# Mutating a nanobody against Cmr5

The target is the CRISPR type III-B/RAMP module-associated protein Cmr5 from Chloroflexota.

Target sequence: MSTRQTQEQERAAQAWKDVRDDVKGKKEFASEYKALAASAPADIQTNGLGQTLAFWLSKGKGEHKTLYRHLSTWVVQKMGQGDDLLRWITQTDSTRYRQATVESLAFLGWLKRFAQAEL

Starting nanobody, numbered sequentially along the chain: EVQLVESGGGLVQPGGSLRLSCAASGRTSSTVAMGWYRQAPGKGRELVAGIVTVNGSTGYADSVKGRFTISRDNAKNTLYLQMNSLRPEDTAVYYCAFYSLVPPGGDFDLERYWGQGTLVTVSS

In silico complex, binder last:
């Protein structure tokens, strides 16, 4: 039997690390991050990945920047190109854009779950 | 399903050391994260130290950095917390927790399993 972790296990482990290292213990910030993570999947499904990411960056608040960084770092690593998610998806084709959206939703599901469990 | 049993708590003087153990049994192959939490009387349960399975990355609460070390022995399926330079404010019930995907291989939920806790008292 293979000892390799599933893709979902990798997403979950990274999401827990992100919440543990960057959010937990920061009181009001943690509460705001938790609320943002809870709404993020629906925002992406309603408005699209690019518009949602642009909105987060336009807000300028710490929790939006932190969630952006968590998502951007993960997705660009998994897609294998770029150093910034919004910049990359504005330059890519529709197939890769849809793939980035699927991966974003999968990872955000774990960020939401761990934010709810830990914050 | 995971069962966790903590041990190693006790009474120790300030400046002393203790090593906590958390023996895990059951289905641990889908565990993605493990941690030590503590709960002082009248307070909420706080994460003290954590480790992720994918790469062994560790993290610590600011209040224990440099004094506590989390580690695991994969062969024994056991999580450890080495606590040095103990202080009265470290007094708490310490719990280990494992996060696992359930059921493995299908639609999944995240389950968090807790041990029973082990009391650490730091008192002169």
């Amino acid at each position: 039997m293979s000892t390799r972790q599933t893709q979902e296990q990798e997403r979950a482990a990274q999401a827990w690390k992100d919440v543990r290292d960057d959010v937990k213990g920061k009181k009001e910030f943690a509460s705001e991050y938790k609320a943002l993570a809870a709404s993020a999947p629906a925002d992406i499904q309603t408005n699209g990945l690019g518009q949602t990411l642009a909105f987060w960056l336009s807000k300028g608040k710490g929790e939006h920047k932190t969630l952006y960084r968590h998502l951007s770092t993960w997705v660009v690593q998994k897609m294998g190109q770029g150093d910034d998610l919004l910049r990359w998806i504005t330059q890519t084709d529709s197939t890769r854009y849809r793939q980035a959206t699927v991966e974003s939703l999968a990872f955000l599901g774990w960020l939401k779950r761990f934010a709810q469990a830990e914050l | 399903e995971v069962q966790l049993v903590e041990s190693g708590g006790g009474l120790v003087q300030p400046g002393g050391s203790l090593r906590l153990s958390c023996a895990a049994s059951g289905r641990t192959s889908s565990t993605v994260a493990m941690g030590w939490y503590r709960q002082a009387p009248g307070k909420g349960r706080e994460l003290v130290a954590g480790i992720v399975t994918v790469n062994g990355s560790t993290g610590y609460a600011d209040s224990v950095k440099g004094r506590f070390t989390i580690s695991r022995d994969n062969a024994k399926n056991t999580l450890y917390l080495q606590m040095n330079s103990l202080r009265p404010e470290d007094t708490a019930v310490y719990y280990c927790a494992f996060y696992s995907l359930v059921p493995p291989g299908g639609d999944f939920d995240l389950e968090r399993y807790w041990g029973q806790g082990t009391l650490v008292t730091v008192s002169s």

Every structure and binding outcome here comes from computation, not experiment.

## Step 1: V54->L + Y99->D

The binder's V54, in CDR2, grazes the target's E10 and A13. Its Y99, in CDR3, packs against the target's W16 and F114 and hydrogen-bonds to E118.

For binding to the target, this pair is predicted to be highly detrimental. No reliable bound structure emerges, and the parent sequence stays. Aspartate would put a negative charge near the target's E118, a possible cause, although the leucine may contribute.

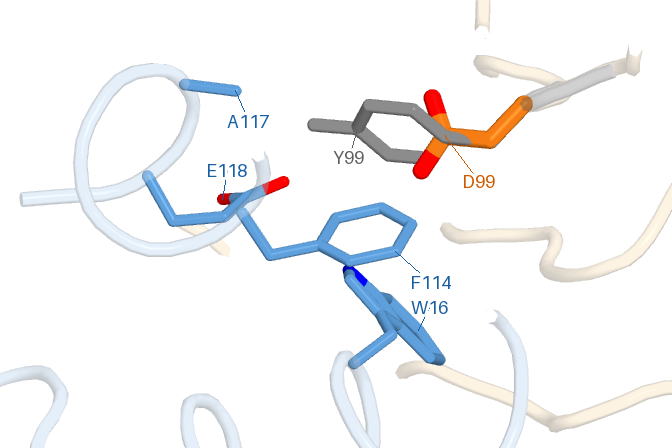
Y99->D overlaid on the parent's pose near the target's W16, F114, A117 and E118, with the old side chain gray, the new one orange and target residues blue. These views use one predicted model apiece and draw its polar contacts as dashes; the text follows the consensus of the predictions, so the two can differ.

## Step 2: A33->I + L110->W

In CDR1, the binder's A33 rests against the target's W16. In CDR3, its L110 packs against the target's W110 and F114.

The expected effect on affinity is severely detrimental. The model cannot place the variant with confidence, and both mutations are dropped. Each adds bulk against aromatic target residues, so crowding at either site could be responsible.

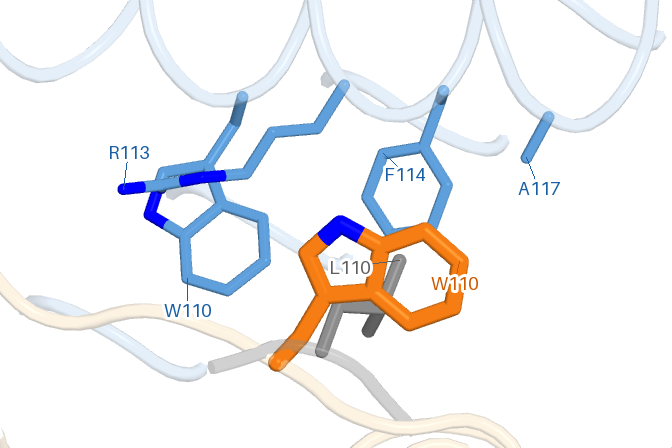
The binder's L110->W beside the target's W110, R113, F114 and A117.

## Step 3: G50->D + L110->I

The binder's G50, in CDR2, lies at the edge of contact with the target's W16 and R20. Its L110 sits against the target's W110 and F114.

Should these mutations be made, recognition of the target is predicted to deteriorate sharply. With no dependable pose, the parent sequence stands. Aspartate may not fit where glycine does, or isoleucine, which branches closer to the backbone than leucine, may meet the rings poorly.

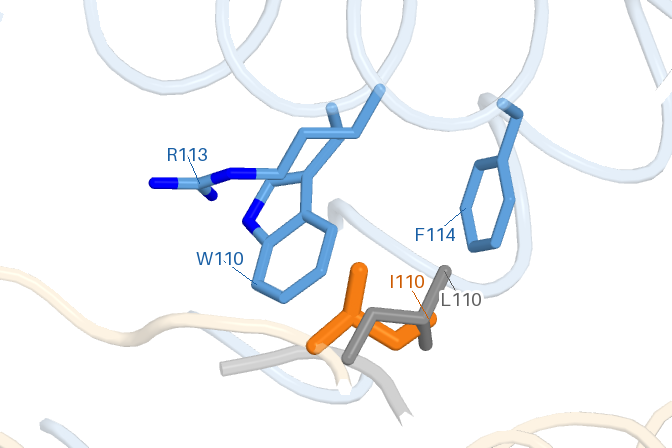
The binder's L110->I with the target's W110, R113 and F114.

## Step 4: L101->I + G106->D

Both positions are in CDR3. L101 packs against the target's E8, Q9 and W110, while G106 makes no lasting contact.

The modelled interface after these mutations is plausibly far more stable, and the variant becomes the parent sequence. I101 keeps leucine's partners, and D106 forms a backbone hydrogen bond to the target's R4. The binder's G50 gains a backbone hydrogen bond to the target's R20 and its Y99 reaches A117, while its S29 loses a backbone hydrogen bond to Q9. Replacing a flexible glycine may steady the loop, and isoleucine may fit more snugly, but their contributions cannot be separated.

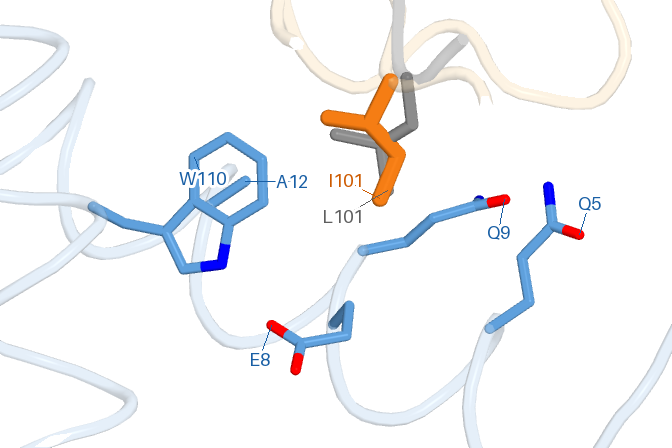
L101->I among the target's Q5, E8, Q9, A12 and W110.

## Step 5: V32->P + I101->T

The binder's V32, in CDR1, covers the target's Q9, A12 and A13. Its I101 lies against the target's E8, Q9 and W110.

For binding, the combination is computed to be strongly detrimental, so neither mutation is kept. P32 loses the target's Q9, and T101 retains only W110. The binder's S30 gains a hydrogen bond to the target's Q5, while its Y99 stops packing on E118. The likely cost is poorer coverage of the helix bearing E8 and Q9, whose side-chain carbons offer a surface for nonpolar packing.

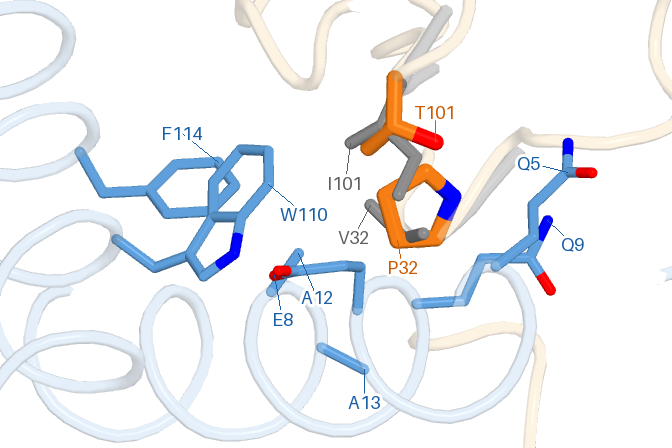
V32->P + I101->T with the target's Q5, E8, Q9, A12, A13, W110 and F114.

## Step 6: G59->R + I101->A

The binder's G59, in CDR2, only brushes the target's R20 and D21. Its I101 packs on the target's E8, Q9 and W110.

The predicted effect on affinity is heavily detrimental. No convincing complex forms in the model, and the parent sequence is retained. Alanine removes most of the packing surface at 101, and arginine brings bulk and positive charge near the target's R20. Either could explain the loss.

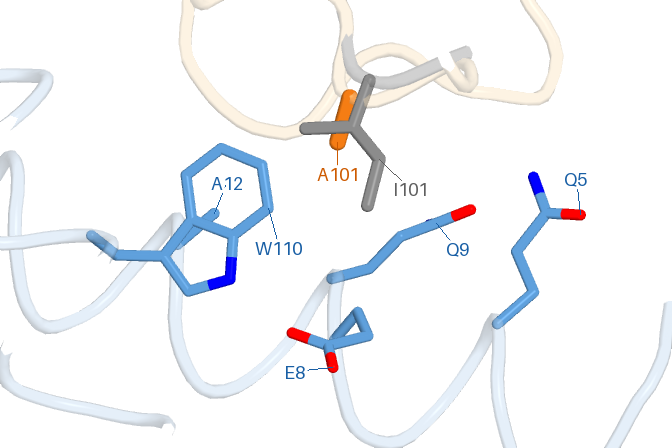
I101->A overlaid on the parent's pose, with the target's Q5, E8, Q9, A12 and W110.

## Step 7: V54->I + I101->L

The binder's V54 has only glancing contact with the target's E10 and A13. Its I101, against the target's E8, Q9 and W110, reverts to the starting residue.

With these mutations, recognition is expected to deteriorate, and the parent sequence stays. I54 now packs on the target's E10, and L101 has the same partners as isoleucine, so the contacts do not explain the decline. Together with step 4, this hints that isoleucine suits 101 better, though neither step tests it alone.

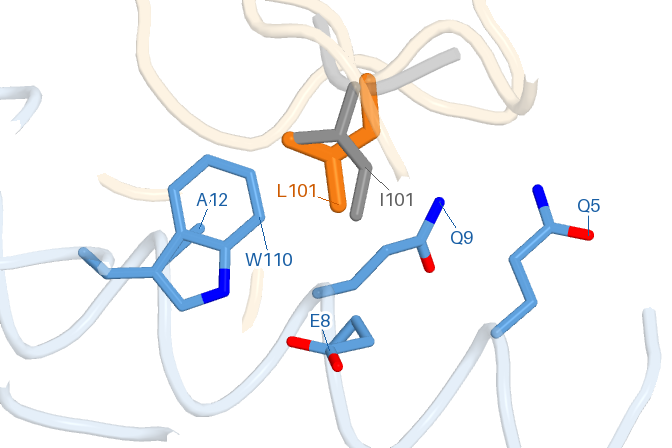
I101->L near the target's Q5, E8, Q9, A12 and W110.

## Step 8: I51->Y + Y99->R

The binder's I51, in CDR2, scarcely meets the target's W16 and R20. Its Y99 packs against the target's W16, F114, A117 and E118, also hydrogen-bonding to E118.

The predicted interface is plausibly much less stable. The variant has no trustworthy pose and is set aside. Arginine could in principle pair with the target's E118, but a charge may be poorly tolerated beside these aromatic rings, as with aspartate. Position 51 usually faces a nanobody's core, so tyrosine could also disturb the fold.

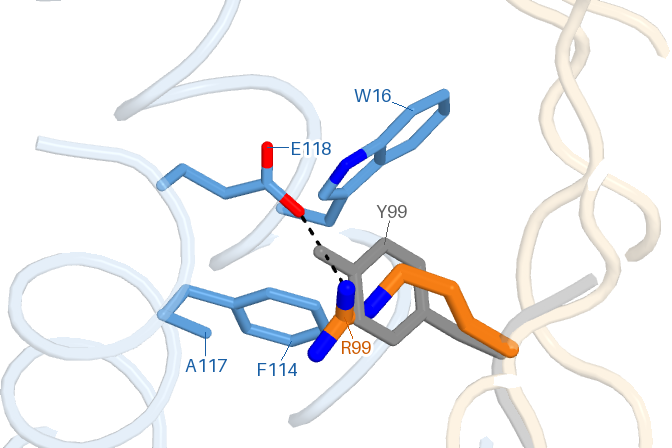
Y99->R with the target's W16, F114, A117 and E118.

## Step 9: M34->K + Y99->N

The binder's M34, in CDR1, is marginally in contact with the target's W16. Its Y99 spans the target's W16, F114, A117 and E118.

For binding to the target, the pair is predicted to be beneficial, and both mutations enter the parent sequence. K34 still only grazes the target's W16, and N99 packs on F114 alone. Elsewhere, the binder's S29 regains its backbone hydrogen bond to the target's Q9, and its S57 gains one to R20. The binder's V52 shifts from the target's A13 to K17, and its L110 loses the target's W110.

A smaller, neutral residue at 99 may let the binder settle differently, although K34 could play a part. Tyrosine is evidently dispensable here, so the losses in steps 1 and 8 more likely reflect charge or the accompanying mutations.

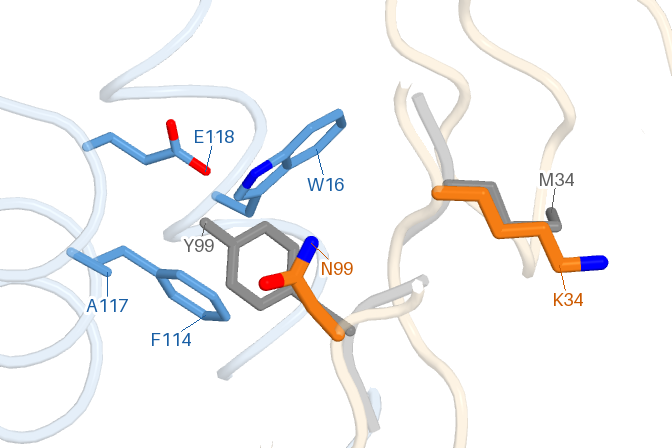
M34->K + Y99->N with the target's W16, F114, A117 and E118.

## Step 10: T31->I + F108->Y

In CDR1, the binder's T31 lightly touches the target's Q9. In CDR3, its F108 packs against the target's R4, Q5, E8 and W110, with a backbone hydrogen bond to R113.

The computed effect on affinity is detrimental, and the pair is discarded. I31 makes no steady contact, while Y108 keeps phenylalanine's interactions and adds a hydrogen bond to the backbone of the target's Q5. The contacts offer no clear reason, but an extra hydrogen bond need not help, since its partners must first give up water.

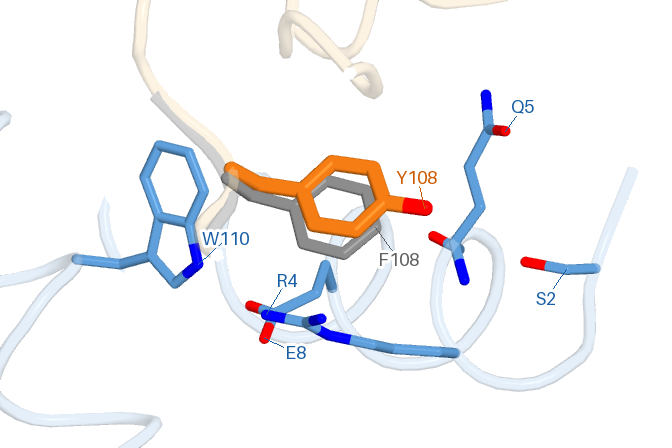
F108->Y beside the target's S2, R4, Q5, E8 and W110.

## Step 11: S57->Q + L110->I

The binder's S57, in CDR2, packs on the target's K17 and hydrogen-bonds to R20 through both backbone and side chain. Its L110 rests on the target's F114.

Should both be replaced, predicted recognition deteriorates greatly. No bound arrangement is credible, and the parent sequence holds. Glutamine may be too long to preserve serine's bonds, but L110->I has now accompanied this result with different partners, which casts suspicion on the isoleucine.

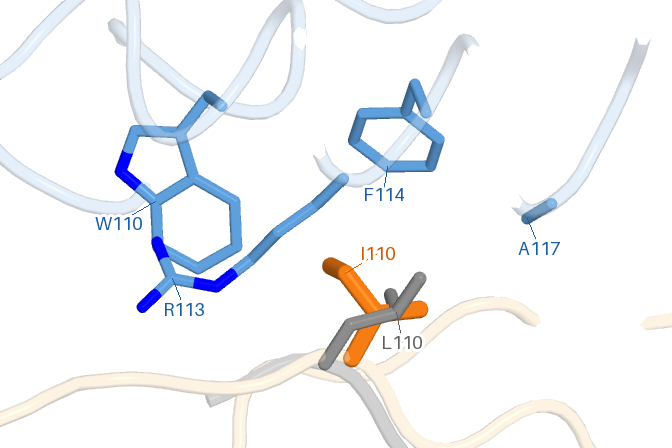
The binder's L110->I near the target's W110, R113, F114 and A117.

## Step 12: S57->D + P104->V

The binder's S57 lies against the target's K17 and hydrogen-bonds to R20. Its P104, in CDR3, has no persistent contact.

The computed interface is plausibly more stable, and this variant becomes the parent sequence. D57 keeps the K17 packing and the backbone bond, and forms a salt bridge with the target's R20, despite the nearby negative D21. V104 remains out of contact. The binder's D107 gains a salt bridge with the target's R4, while approaching the like-charged E8. The binder's S29 loses its bond to the target's Q9, and its F108 loses W110.

A short, acidic side chain seems well matched to the target's K17 and R20, though V104 may also help by reshaping CDR3.

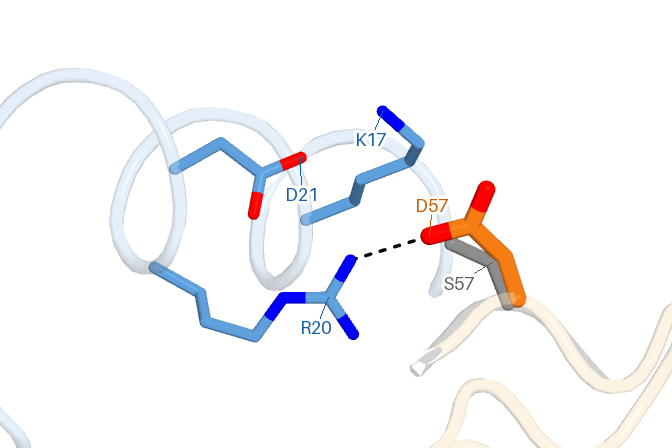
S57->D with the target's K17, R20 and D21.

## Step 13: F108->R + L110->W

The binder's F108 packs on the target's R4, Q5 and E8, and its backbone hydrogen-bonds to R113. The binder's L110 contacts the target's F114.

For binding, these mutations are expected to be very detrimental. The model finds no secure pose, and neither is carried forward. Arginine would add positive charge near the target's R4 and R113, while tryptophan may again be too large for the binder's position 110.

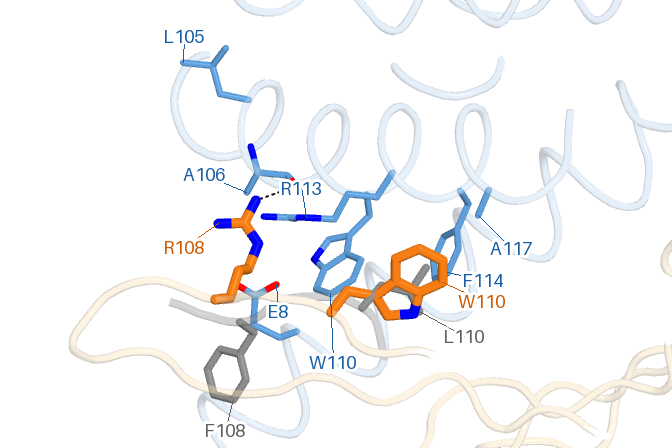
The binder's F108->R + L110->W with the target's E8, L105, A106, W110, R113, F114 and A117.

## Step 14: D109->Y + R112->W

In CDR3, the binder's D109 forms a salt bridge with the target's R113. Its R112 forms another with the target's E118, packs on A117 and hydrogen-bonds to that residue's backbone.

The predicted effect on affinity is sharply detrimental, leaving the parent sequence in place. Y109 merely skims the target's W110, and W112 skims F114, A117 and E118. The binder's F108 and L110 regain the target's W110, but its D107 loses the salt bridge to R4 while moving away from E8. The modest new packing probably cannot replace the lost charge pairs.

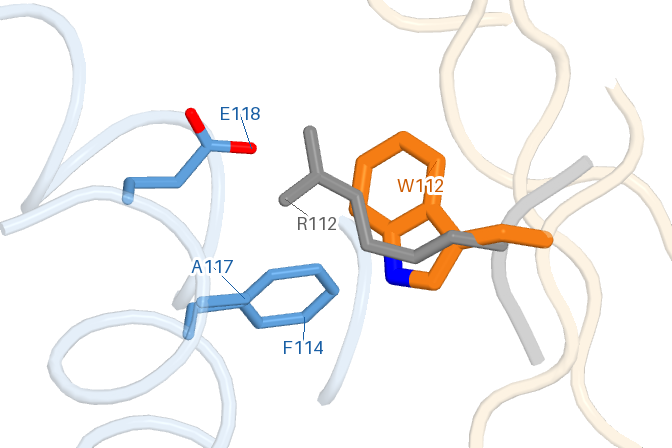
R112->W beside the target's F114, A117 and E118.

## Step 15: G59->P + I101->V

The binder's G59 sits at the fringe of the target's R20 and D21. Its I101 packs against the target's E8, Q9 and W110.

If these mutations are made, recognition is predicted to deteriorate, so the parent sequence is kept. V101 preserves the packing partners and adds a backbone hydrogen bond to the target's Q5, while P59 packs on W16. However, the binder's G50 and D57 lose their backbone bonds to the target's R20, and the D57 salt bridge breaks. Proline may distort this part of CDR2, although the smaller valine could share the blame.

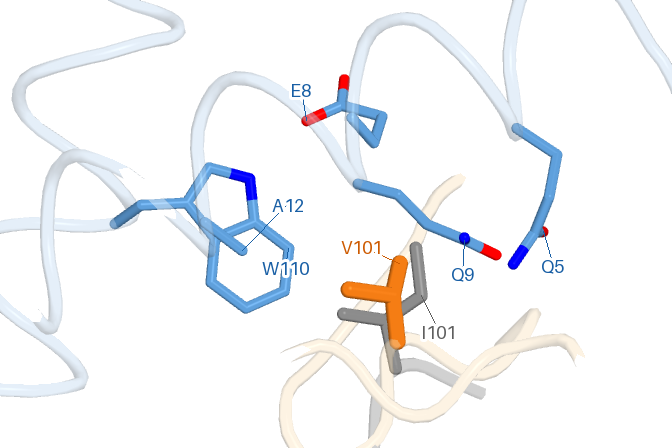
I101->V among the target's Q5, E8, Q9, A12 and W110.

## The resulting design

The best design is the one from step 12, carrying M34->K + S57->D + Y99->N + L101->I + P104->V + G106->D. Its interface is modelled with confidence, and it is predicted to bind far better than the starting nanobody.

Final sequence: EVQLVESGGGLVQPGGSLRLSCAASGRTSSTVAKGWYRQAPGKGRELVAGIVTVNGDTGYADSVKGRFTISRDNAKNTLYLQMNSLRPEDTAVYYCAFNSIVPVGDDFDLERYWGQGTLVTVSS

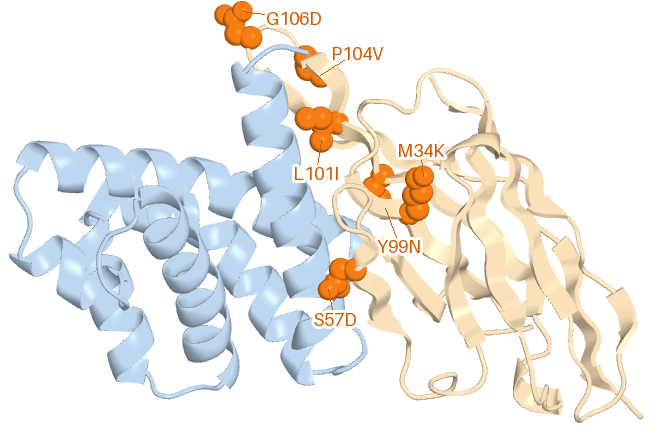
The whole final complex, with the target pale blue, the binder pale orange and the side chains that differ from the start as orange spheres.

## What Cmr5 wants from a binder

The predictions favor compact nonpolar side chains against this mostly helical site. The binder's V32 and I101 cover the target's E8, Q9, A12, A13 and W110, while its A33 and V52 meet W16. Phenylalanine at binder position 108 lies against the target's R4, Q5 and E8. Leucine at 110 and a small, neutral asparagine at 99 pack on the target's F114.

Around this packing, the predictions favor complementary charges. The binder's D57, D107 and D109 pair with the target's R20, R4 and R113, respectively, and its R112 pairs with E118. Backbone hydrogen bonds from the binder's G50, D57 and D106 reinforce the hold on the target's R20 and R4. In the framework, the binder's Y37 hydrogen-bonds to the target's E118, and its L47 packs on R20 and K24.

The predictions disfavor charge at binder position 99, smaller or polar residues at 101, isoleucine or tryptophan at 110, replacement of the glycines at 50 and 59, and trading salt bridges for aromatic rings. Since every mutation was tested with a partner, each of these preferences remains an inference.